A nanobody against bacterial methylmalonyl-CoA epimerase

The target was a bacterial methylmalonyl-CoA epimerase, with the sequence: MKIDHINFNVSNLNQSVEFYKKIFGLEEKESGTSNASGNKYKIIGHPEKFYLCLYENTDNVKQNGFNHFGINVDNFQEMIELLRKNKVKIHYGGVVDWPESKSAYIEGPDGEEIEITQFFGGKLN

The starting nanobody, numbered sequentially along its chain, was: EVQLVESGGGLVQAGGFLRLSCELRGSTSTNYNMAWFRQAPGKEREFVAGMYNSIIVAEFVKGRFTISRDNAKSTVYLQMSSLKPEDTAIYFCARTKVYGESLFESKFAYWGRGTQVTVSS

Predicted starting complex, target first:
Amino acid sequence: MKIDHINFNVSNLNQSVEFYKKIFGLEEKESGTSNASGNKYKIIGHPEKFYLCLYENTDNVKQNGFNHFGINVDNFQEMIELLRKNKVKIHYGGVVDWPESKSAYIEGPDGEEIEITQFFGGKLN
Amino acid sequence: EVQLVESGGGLVQAGGFLRLSCELRGSTSTNYNMAWFRQAPGKEREFVAGMYNSIIVAEFVKGRFTISRDNAKSTVYLQMSSLKPEDTAIYFCARTKVYGESLFESKFAYWGRGTQVTVSS
């Protein structure tokens, strides 16, 4: 298993993307506007290593920063069975389907949101 | 101060449809997370659908329920179709205090009183 991604809320999307690109050489893989919030986002990273999912939020910016992280697992169904056997609540009514992957969302001991992913980066290249 | 008012519940036959509305009152910001939860008698409240960075819909209603919002009207909708008797519950809309929180139930600060949906077989 490996880290899939880290989801951040940032106050200035272009500024943050330029920082990570300049310092770490991360490539932009996707950009758009959330149809849920209307906020702009960009996914940057290195294929097969990790992604950063950056969502722009200009309101209440003191709450910006870490949102959640994703762990890609080798056998998603086996992980789901393990979570249920150990009575770990799978939030959001169970497995969440994305166009090319599945996710399960769980809560860590300190309230951290953890996304367990079926396929690394949702099959982004 | 912040109030959420649900409407659109009622009695409907299996296979039917309803549109639930949640009007947000007393808020000056549109940048927050919204979700619908439901609670059947004797059961724990459960997540149905929510909006924050992405739209998330619970597996048991996927393909049948759709969540949307109209910020000009300060209203969130739950469009329900292909209703089943097991969808019978009180439906609550809820809002987080700020945008940056998850859609976990414990993160919701403001709750409506709920609207009853009853699906007869």
């Amino acid at each position: 298993m490996k880290i899939d991604h880290i989801n951040f809320n940032v106050s200035n999307l272009n500024q943050s993307v330029e920082f990570y690109k300049k310092i770490f050489g991360l490539e932009e893989k996707e950009s758009g506007t959330s149809n849920a919030s209307g906020n702009k986002y960009k996914i940057i990273g290195h294929p097969e290593k990790f992604y950063l999912c950056l969502y722009e939020n200009t309101d209440n910016v003191k709450q910006n920063g870490f949102n959640h992280f994703g762990i890609n697992v080798d056998n998603f169904q086996e992980m789901i069975e393990l979570l249920r056997k150990n009575k770990v609540k799978i939030h959001y009514g169970g497995v969440v389907d994305w166009p090319e992957s599945k996710s399960a969302y769980i809560e860590g001991p300190d309230g951290e949101e953890i996304e367990i992913t079926q396929f690394f980066g949702g099959k982004l290249n | 101060e912040v109030q959420l008012v649900e409407s659109g519940g009622g009695l409907v036959q299996a296979g039917g449809f309803l549109r639930l509305s949640c009007e947000l009152r007393g808020s000056t910001s549109t940048n927050y997370n919204m979700a619908w939860f439901r609670q059947a008698p004797g059961k724990e409240r459960e997540f149905v659908a929510g909006m924050y960075n992405s739209i998330i819909v619970a597996e048991f209603v996927k393909g049948r329920f759709t969540i949307s919002r109209d910020n000009a009207k300060s209203t969130v909708y739950l469009q329900m179709s292909s209703l089943k008797p097991e969808d019978t519950a009180i439906y609550f809309c809820a809002r987080t205090k700020v945008y940056g929180e998850s859609l976990f139930e414990s993160k919701f600060a403001y709750w409506g009183r709920g609207t009853q949906v009853t699906v007869s077989s």

All structures and binding outcomes described here came from computer prediction, not from measurement.

The first design combined Y52->I in CDR2 with the nearby V57->T, and it came out behind the starting nanobody in the prediction. Tyrosine and isoleucine at 52 both only grazed the target around S34, A36 and N67, and neither residue at 57 made a lasting contact. The contacts did not explain the decline, and neither swap could be blamed alone. The starting nanobody remained the parent.

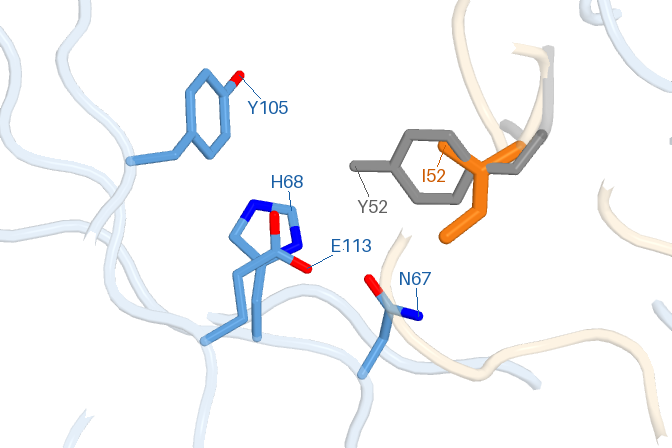
Y52->I beside target N67, H68, Y105 and E113, with the old side chain gray, the new one orange and target residues blue. These views use one predicted model apiece and draw its polar contacts as dashes; the text counts only contacts that most of the models share.

L103->F, in CDR3, was strongly disfavored by the calculation. Like leucine, phenylalanine lay against target Y92 and hydrogen-bonded to it through the backbone. Farther away, CDR2 gained hydrogen bonds, but binder S29 and N31 lost their hold on target D59, and binder S54 left target W98. The larger ring may have shifted how the whole nanobody sat.

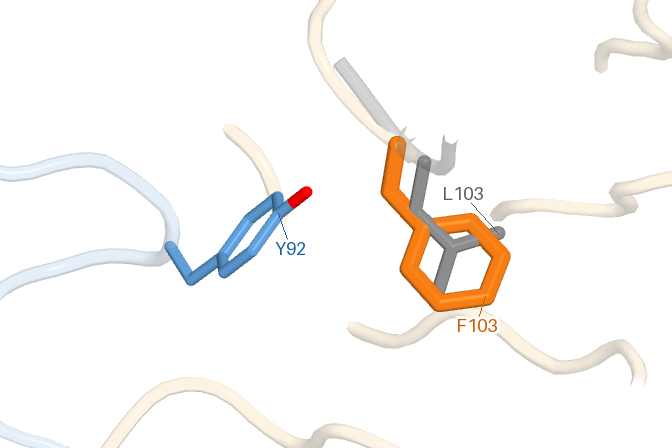
L103->F beside target Y92.

With G100->L in CDR3, the modelled interface deteriorated. The glycine backbone had formed a hydrogen bond to target N67, whereas leucine found no consistent partner. Glycine allows close approach and unusual backbone angles, and a bulky side chain probably interfered with one or the other.

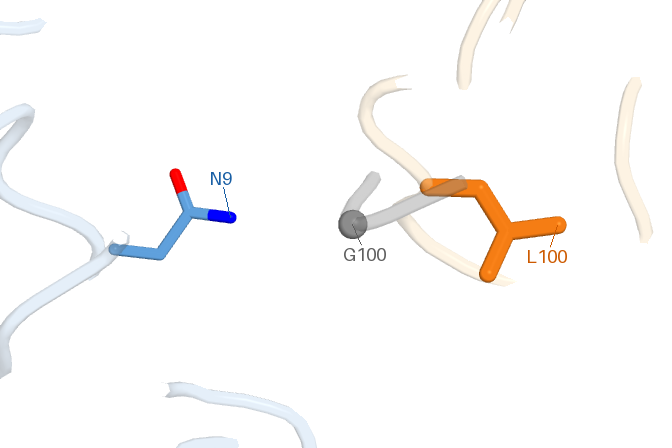
G100->L near target N9.

The CDR2 swap N53->S was predicted to weaken binding. Serine preserved both the backbone hydrogen bond to target S34 and the contact with target Y55, although framework residue K62 no longer rested against target D97. The local contacts offered little explanation, but the shorter side chain may have filled the space less well.

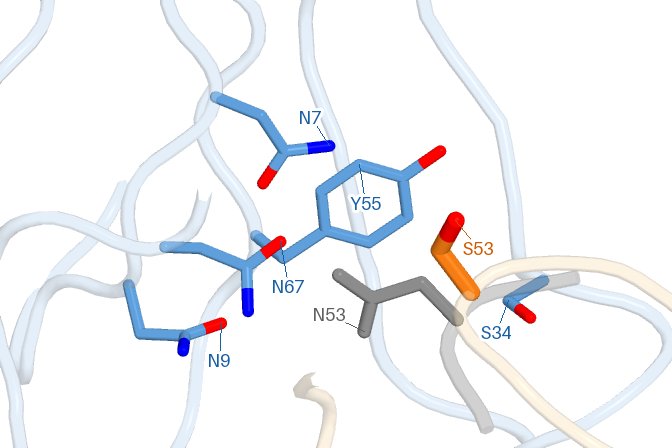
N53->S among target N7, N9, S34, Y55 and N67.

A design carrying S29->K in CDR1 and G100->Y in CDR3 was less likely to bind, by the model. Lysine traded the serine's hydrogen bond to target D59 for one to N60. Tyrosine gave up the glycine's backbone bond to target N67 and merely brushed that residue and Q63. The two effects could not be separated, though the loss at 100 echoed the leucine result.

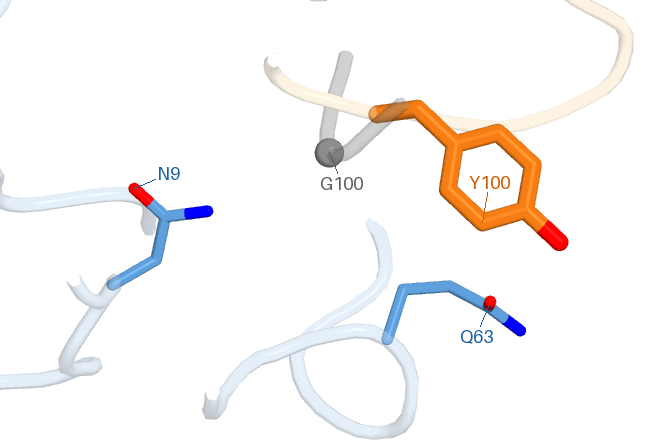
G100->Y near target N9 and Q63.

The calculation disfavored F104->H in CDR3. Phenylalanine had nestled among target H91, Y92, E107 and E113, and histidine retained only H91. Even with glutamates nearby, this site appeared to suit a broad nonpolar ring better than a smaller, polar one.

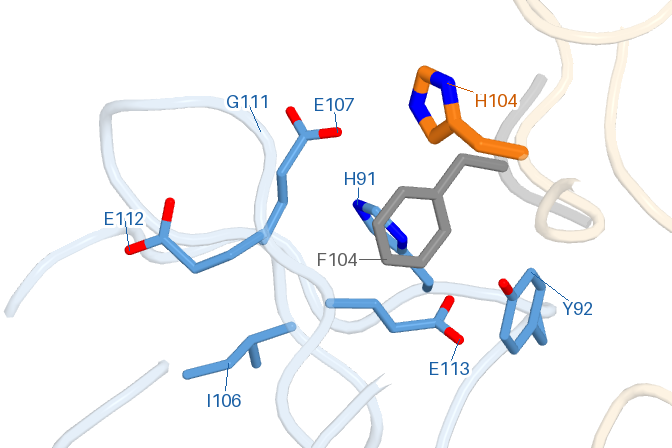
F104->H with target H91, Y92, E107, E113 and their neighbors.

M51->F, in CDR2, left the prediction essentially unchanged. Either hydrophobic side chain leaned on target A36, whose methyl group offers little surface for a larger partner. Binder Y52 and N53 picked up hydrogen bonds to target E113 and N67, respectively, without a net benefit, and the parent kept its methionine.

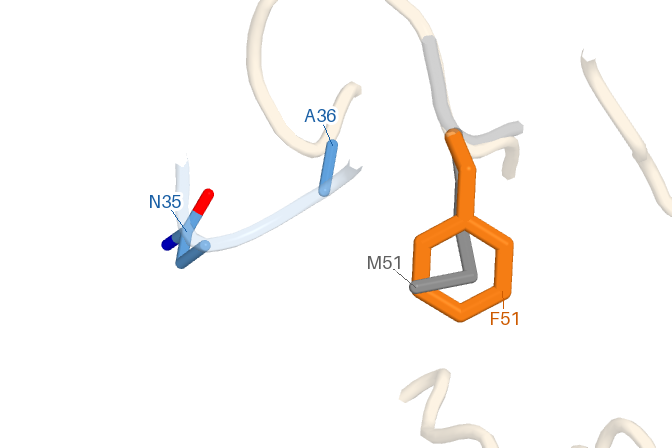
M51->F beside target N35 and A36.

After I56->P in CDR2, the design fell far behind in the prediction. Isoleucine had made hydrophobic contact with target Y92 and V96, but the proline variant could not be placed reliably on the target, so its contacts were unknown. Proline restricts the backbone and lacks an amide hydrogen, and it may have distorted the loop as well as removing a well-fitting side chain.

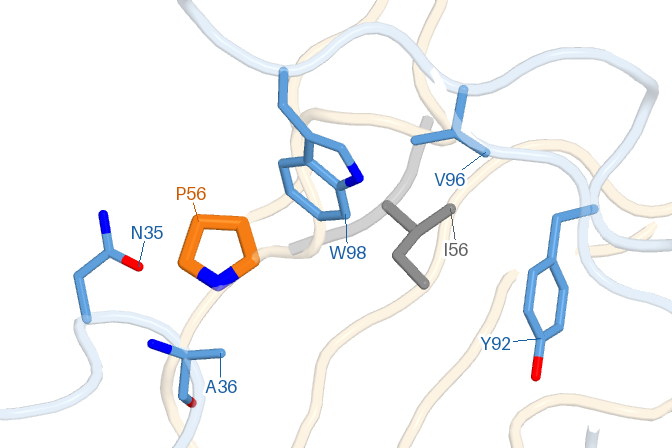
I56->P near target Y92, V96 and W98, with the variant laid onto the parent's pose.

The CDR3 swap S106->R was predicted to strengthen binding. Serine had scarcely reached target E107, whereas the long, positively charged arginine formed a salt bridge with it. Binder E59 also gained hydrogen bonds to the backbone of target G93 and V95, and binder I56 met target Y105. Pairing with the acidic side chain probably helped seat the nanobody, and this design became the parent.

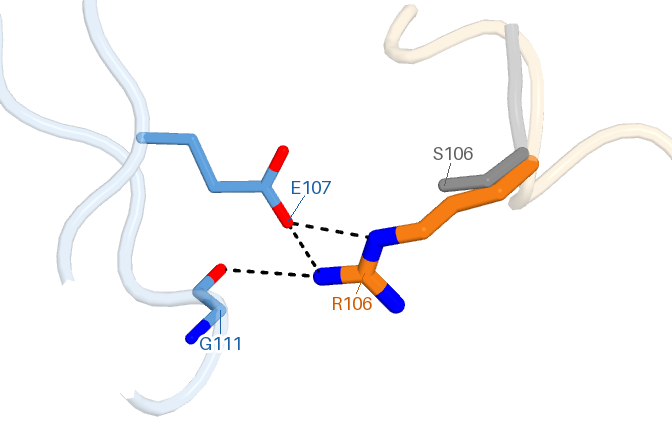
S106->R beside target E107 and G111.

On that parent, N53->Y came out ahead in the prediction. Tyrosine kept the asparagine's hydrogen bonds to target N9 and S34 and its contact with target Y55. It also spread against N7, N9, N67 and H68 on the target's strands and hydrogen-bonded to N67, suggesting that there had been room for a ring. Next door, binder Y52 exchanged its bond to target N9 for one to E113. Y53 was carried forward with R106.

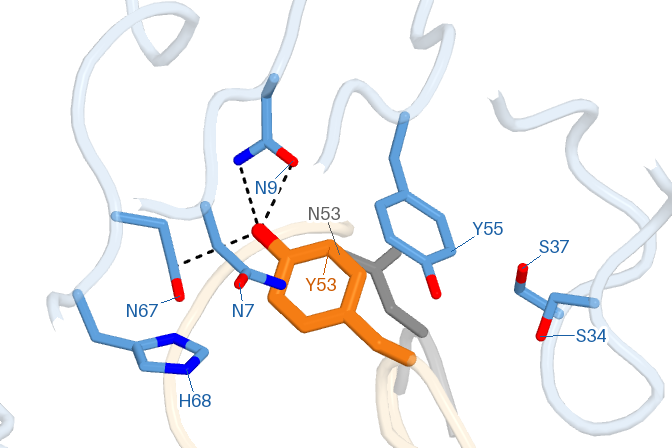
N53->Y among target N7, N9, S34, Y55, N67 and H68.

Y52->F made the design much less likely to bind, by the model. In the parent, Y52 hydrogen-bonded to target N67 and E113 while lying against Y92 and E113. Phenylalanine still touched E113 and met H68, but it had no hydroxyl with which to make those bonds. Leaving these polar target groups without their partner was the likely cost.

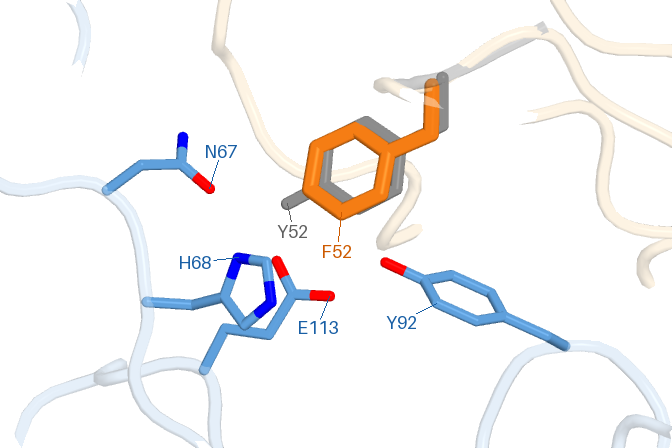
Y52->F among target N67, H68, Y92 and E113.

The modelled interface deteriorated with Y99->E in CDR3. Glutamate maintained the hydrogen bond to target N39 but lost the ring's close fit against S37, N39 and N57. Surface coverage seemed to matter even on this polar patch, and the added negative charge may also have been unwelcome.

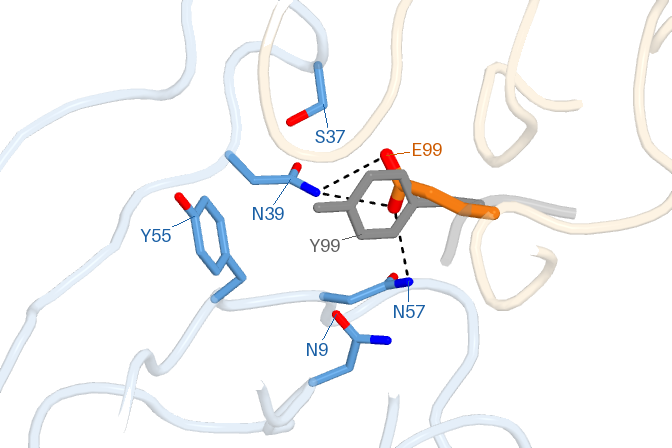
Y99->E near target N9, S37, N39, Y55 and N57.

Y52->V was predicted to weaken binding greatly. The short, branched valine made only glancing contact with target S34, A36 and S37, forfeiting the tyrosine's bonds to N67 and E113 and its contact with Y92. Binder I55 also came away from target N35. As with phenylalanine, a nonpolar side chain apparently could not serve this polar site.

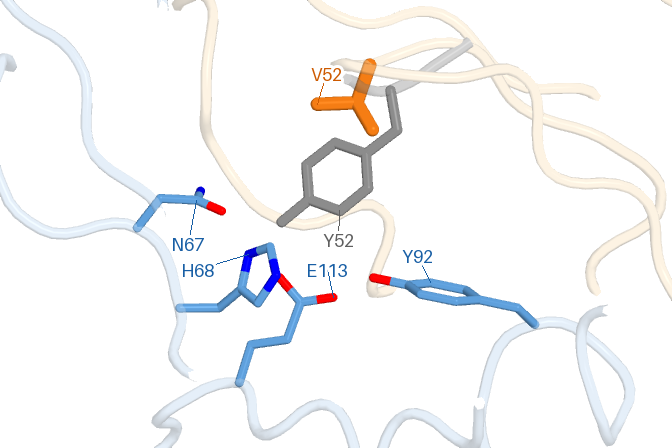
Y52->V near target N67, H68, Y92 and E113.

The calculation heavily disfavored Y53->S. Serine held on to the backbone bond to target S34 and the contact with Y55, but lost everything the tyrosine had made with N7, N9, N67 and H68. Serine had now trailed both asparagine and tyrosine here, consistent with a space that needed filling.

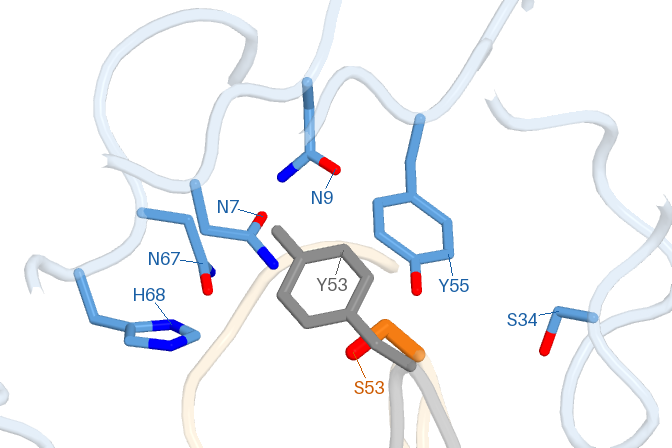
Y53->S among target N7, N9, S34, Y55, N67 and H68.

When Y53->F was combined with V98->Y in CDR3, the modelled interface improved. Phenylalanine lost the hydrogen bonds to target N9 and N67, kept the backbone bond to S34, and settled among the target's Y55, H68, W98 and Y105, an aromatic setting suited to a nonpolar ring. Binder Y98 retained the valine's contact with target N60 and extended to Q63. Neither swap was tested alone, so the credit could not be divided, and both entered the parent.

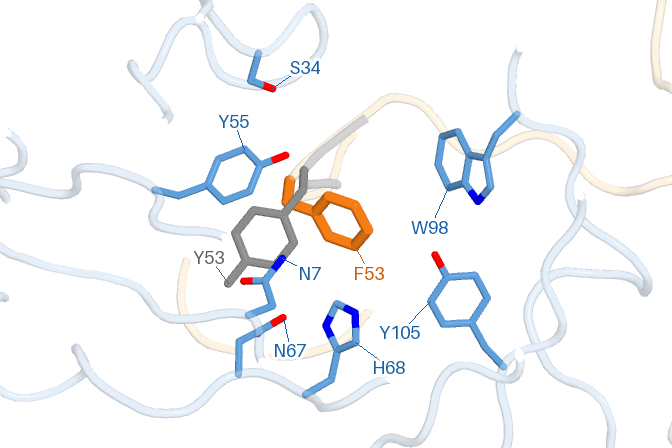
Y53->F among target S34, Y55, H68, W98, Y105 and their neighbors.

Y52->R came out about level with the parent in the prediction. Arginine replaced the tyrosine's hydrogen bonds and ring contacts with a salt bridge to target E113, while binder F53 shifted from target W98 toward N7 and N67. Unlike the nonpolar replacements, arginine could donate hydrogen bonds to the glutamate, which plausibly explained why it was tolerated. The parent kept Y52.

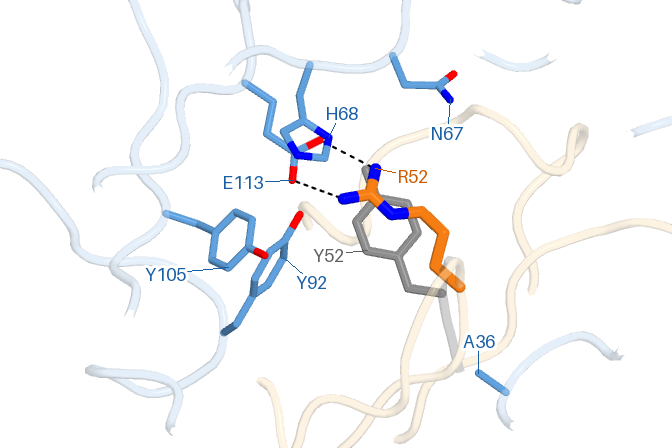
Y52->R near target N67, H68, Y92, Y105 and E113.

The best design overall carried N53->F, V98->Y and S106->R. It came out far ahead of the start in the prediction, with a confidently modelled interface, and its sequence was: EVQLVESGGGLVQAGGFLRLSCELRGSTSTNYNMAWFRQAPGKEREFVAGMYFSIIVAEFVKGRFTISRDNAKSTVYLQMSSLKPEDTAIYFCARTKYYGESLFERKFAYWGRGTQVTVSS

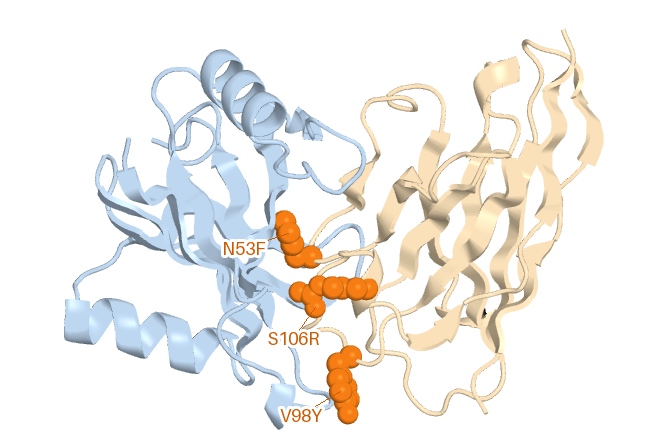
The final complex, with the target pale blue, the binder pale orange and the side chains that differ from the start as orange spheres.

Taken together, the predictions favored an interface carried mainly by CDR2 and CDR3. In CDR2, they preferred an aromatic ring at 53 against target Y55 and H68, and a long hydrogen-bond donor at 52, tyrosine or arginine, to meet target E113. Isoleucine suited position 56, beside target Y92 and V96, while 51 accepted either methionine or phenylalanine. In CDR3, they favored arginine at 106 opposite target E107, phenylalanine at 104 and leucine at 103 around target Y92, tyrosine at 99 over target S37 and N57, and glycine at 100. Tyrosine at 98 was supported only in company with F53.

The predictions argued against nonpolar side chains at 52, serine at 53, proline at 56, glutamate at 99, bulk at 100, phenylalanine at 103 and histidine at 104. In the model, this target rewarded rings where there was room for them, provided its glutamates also had polar or positively charged partners.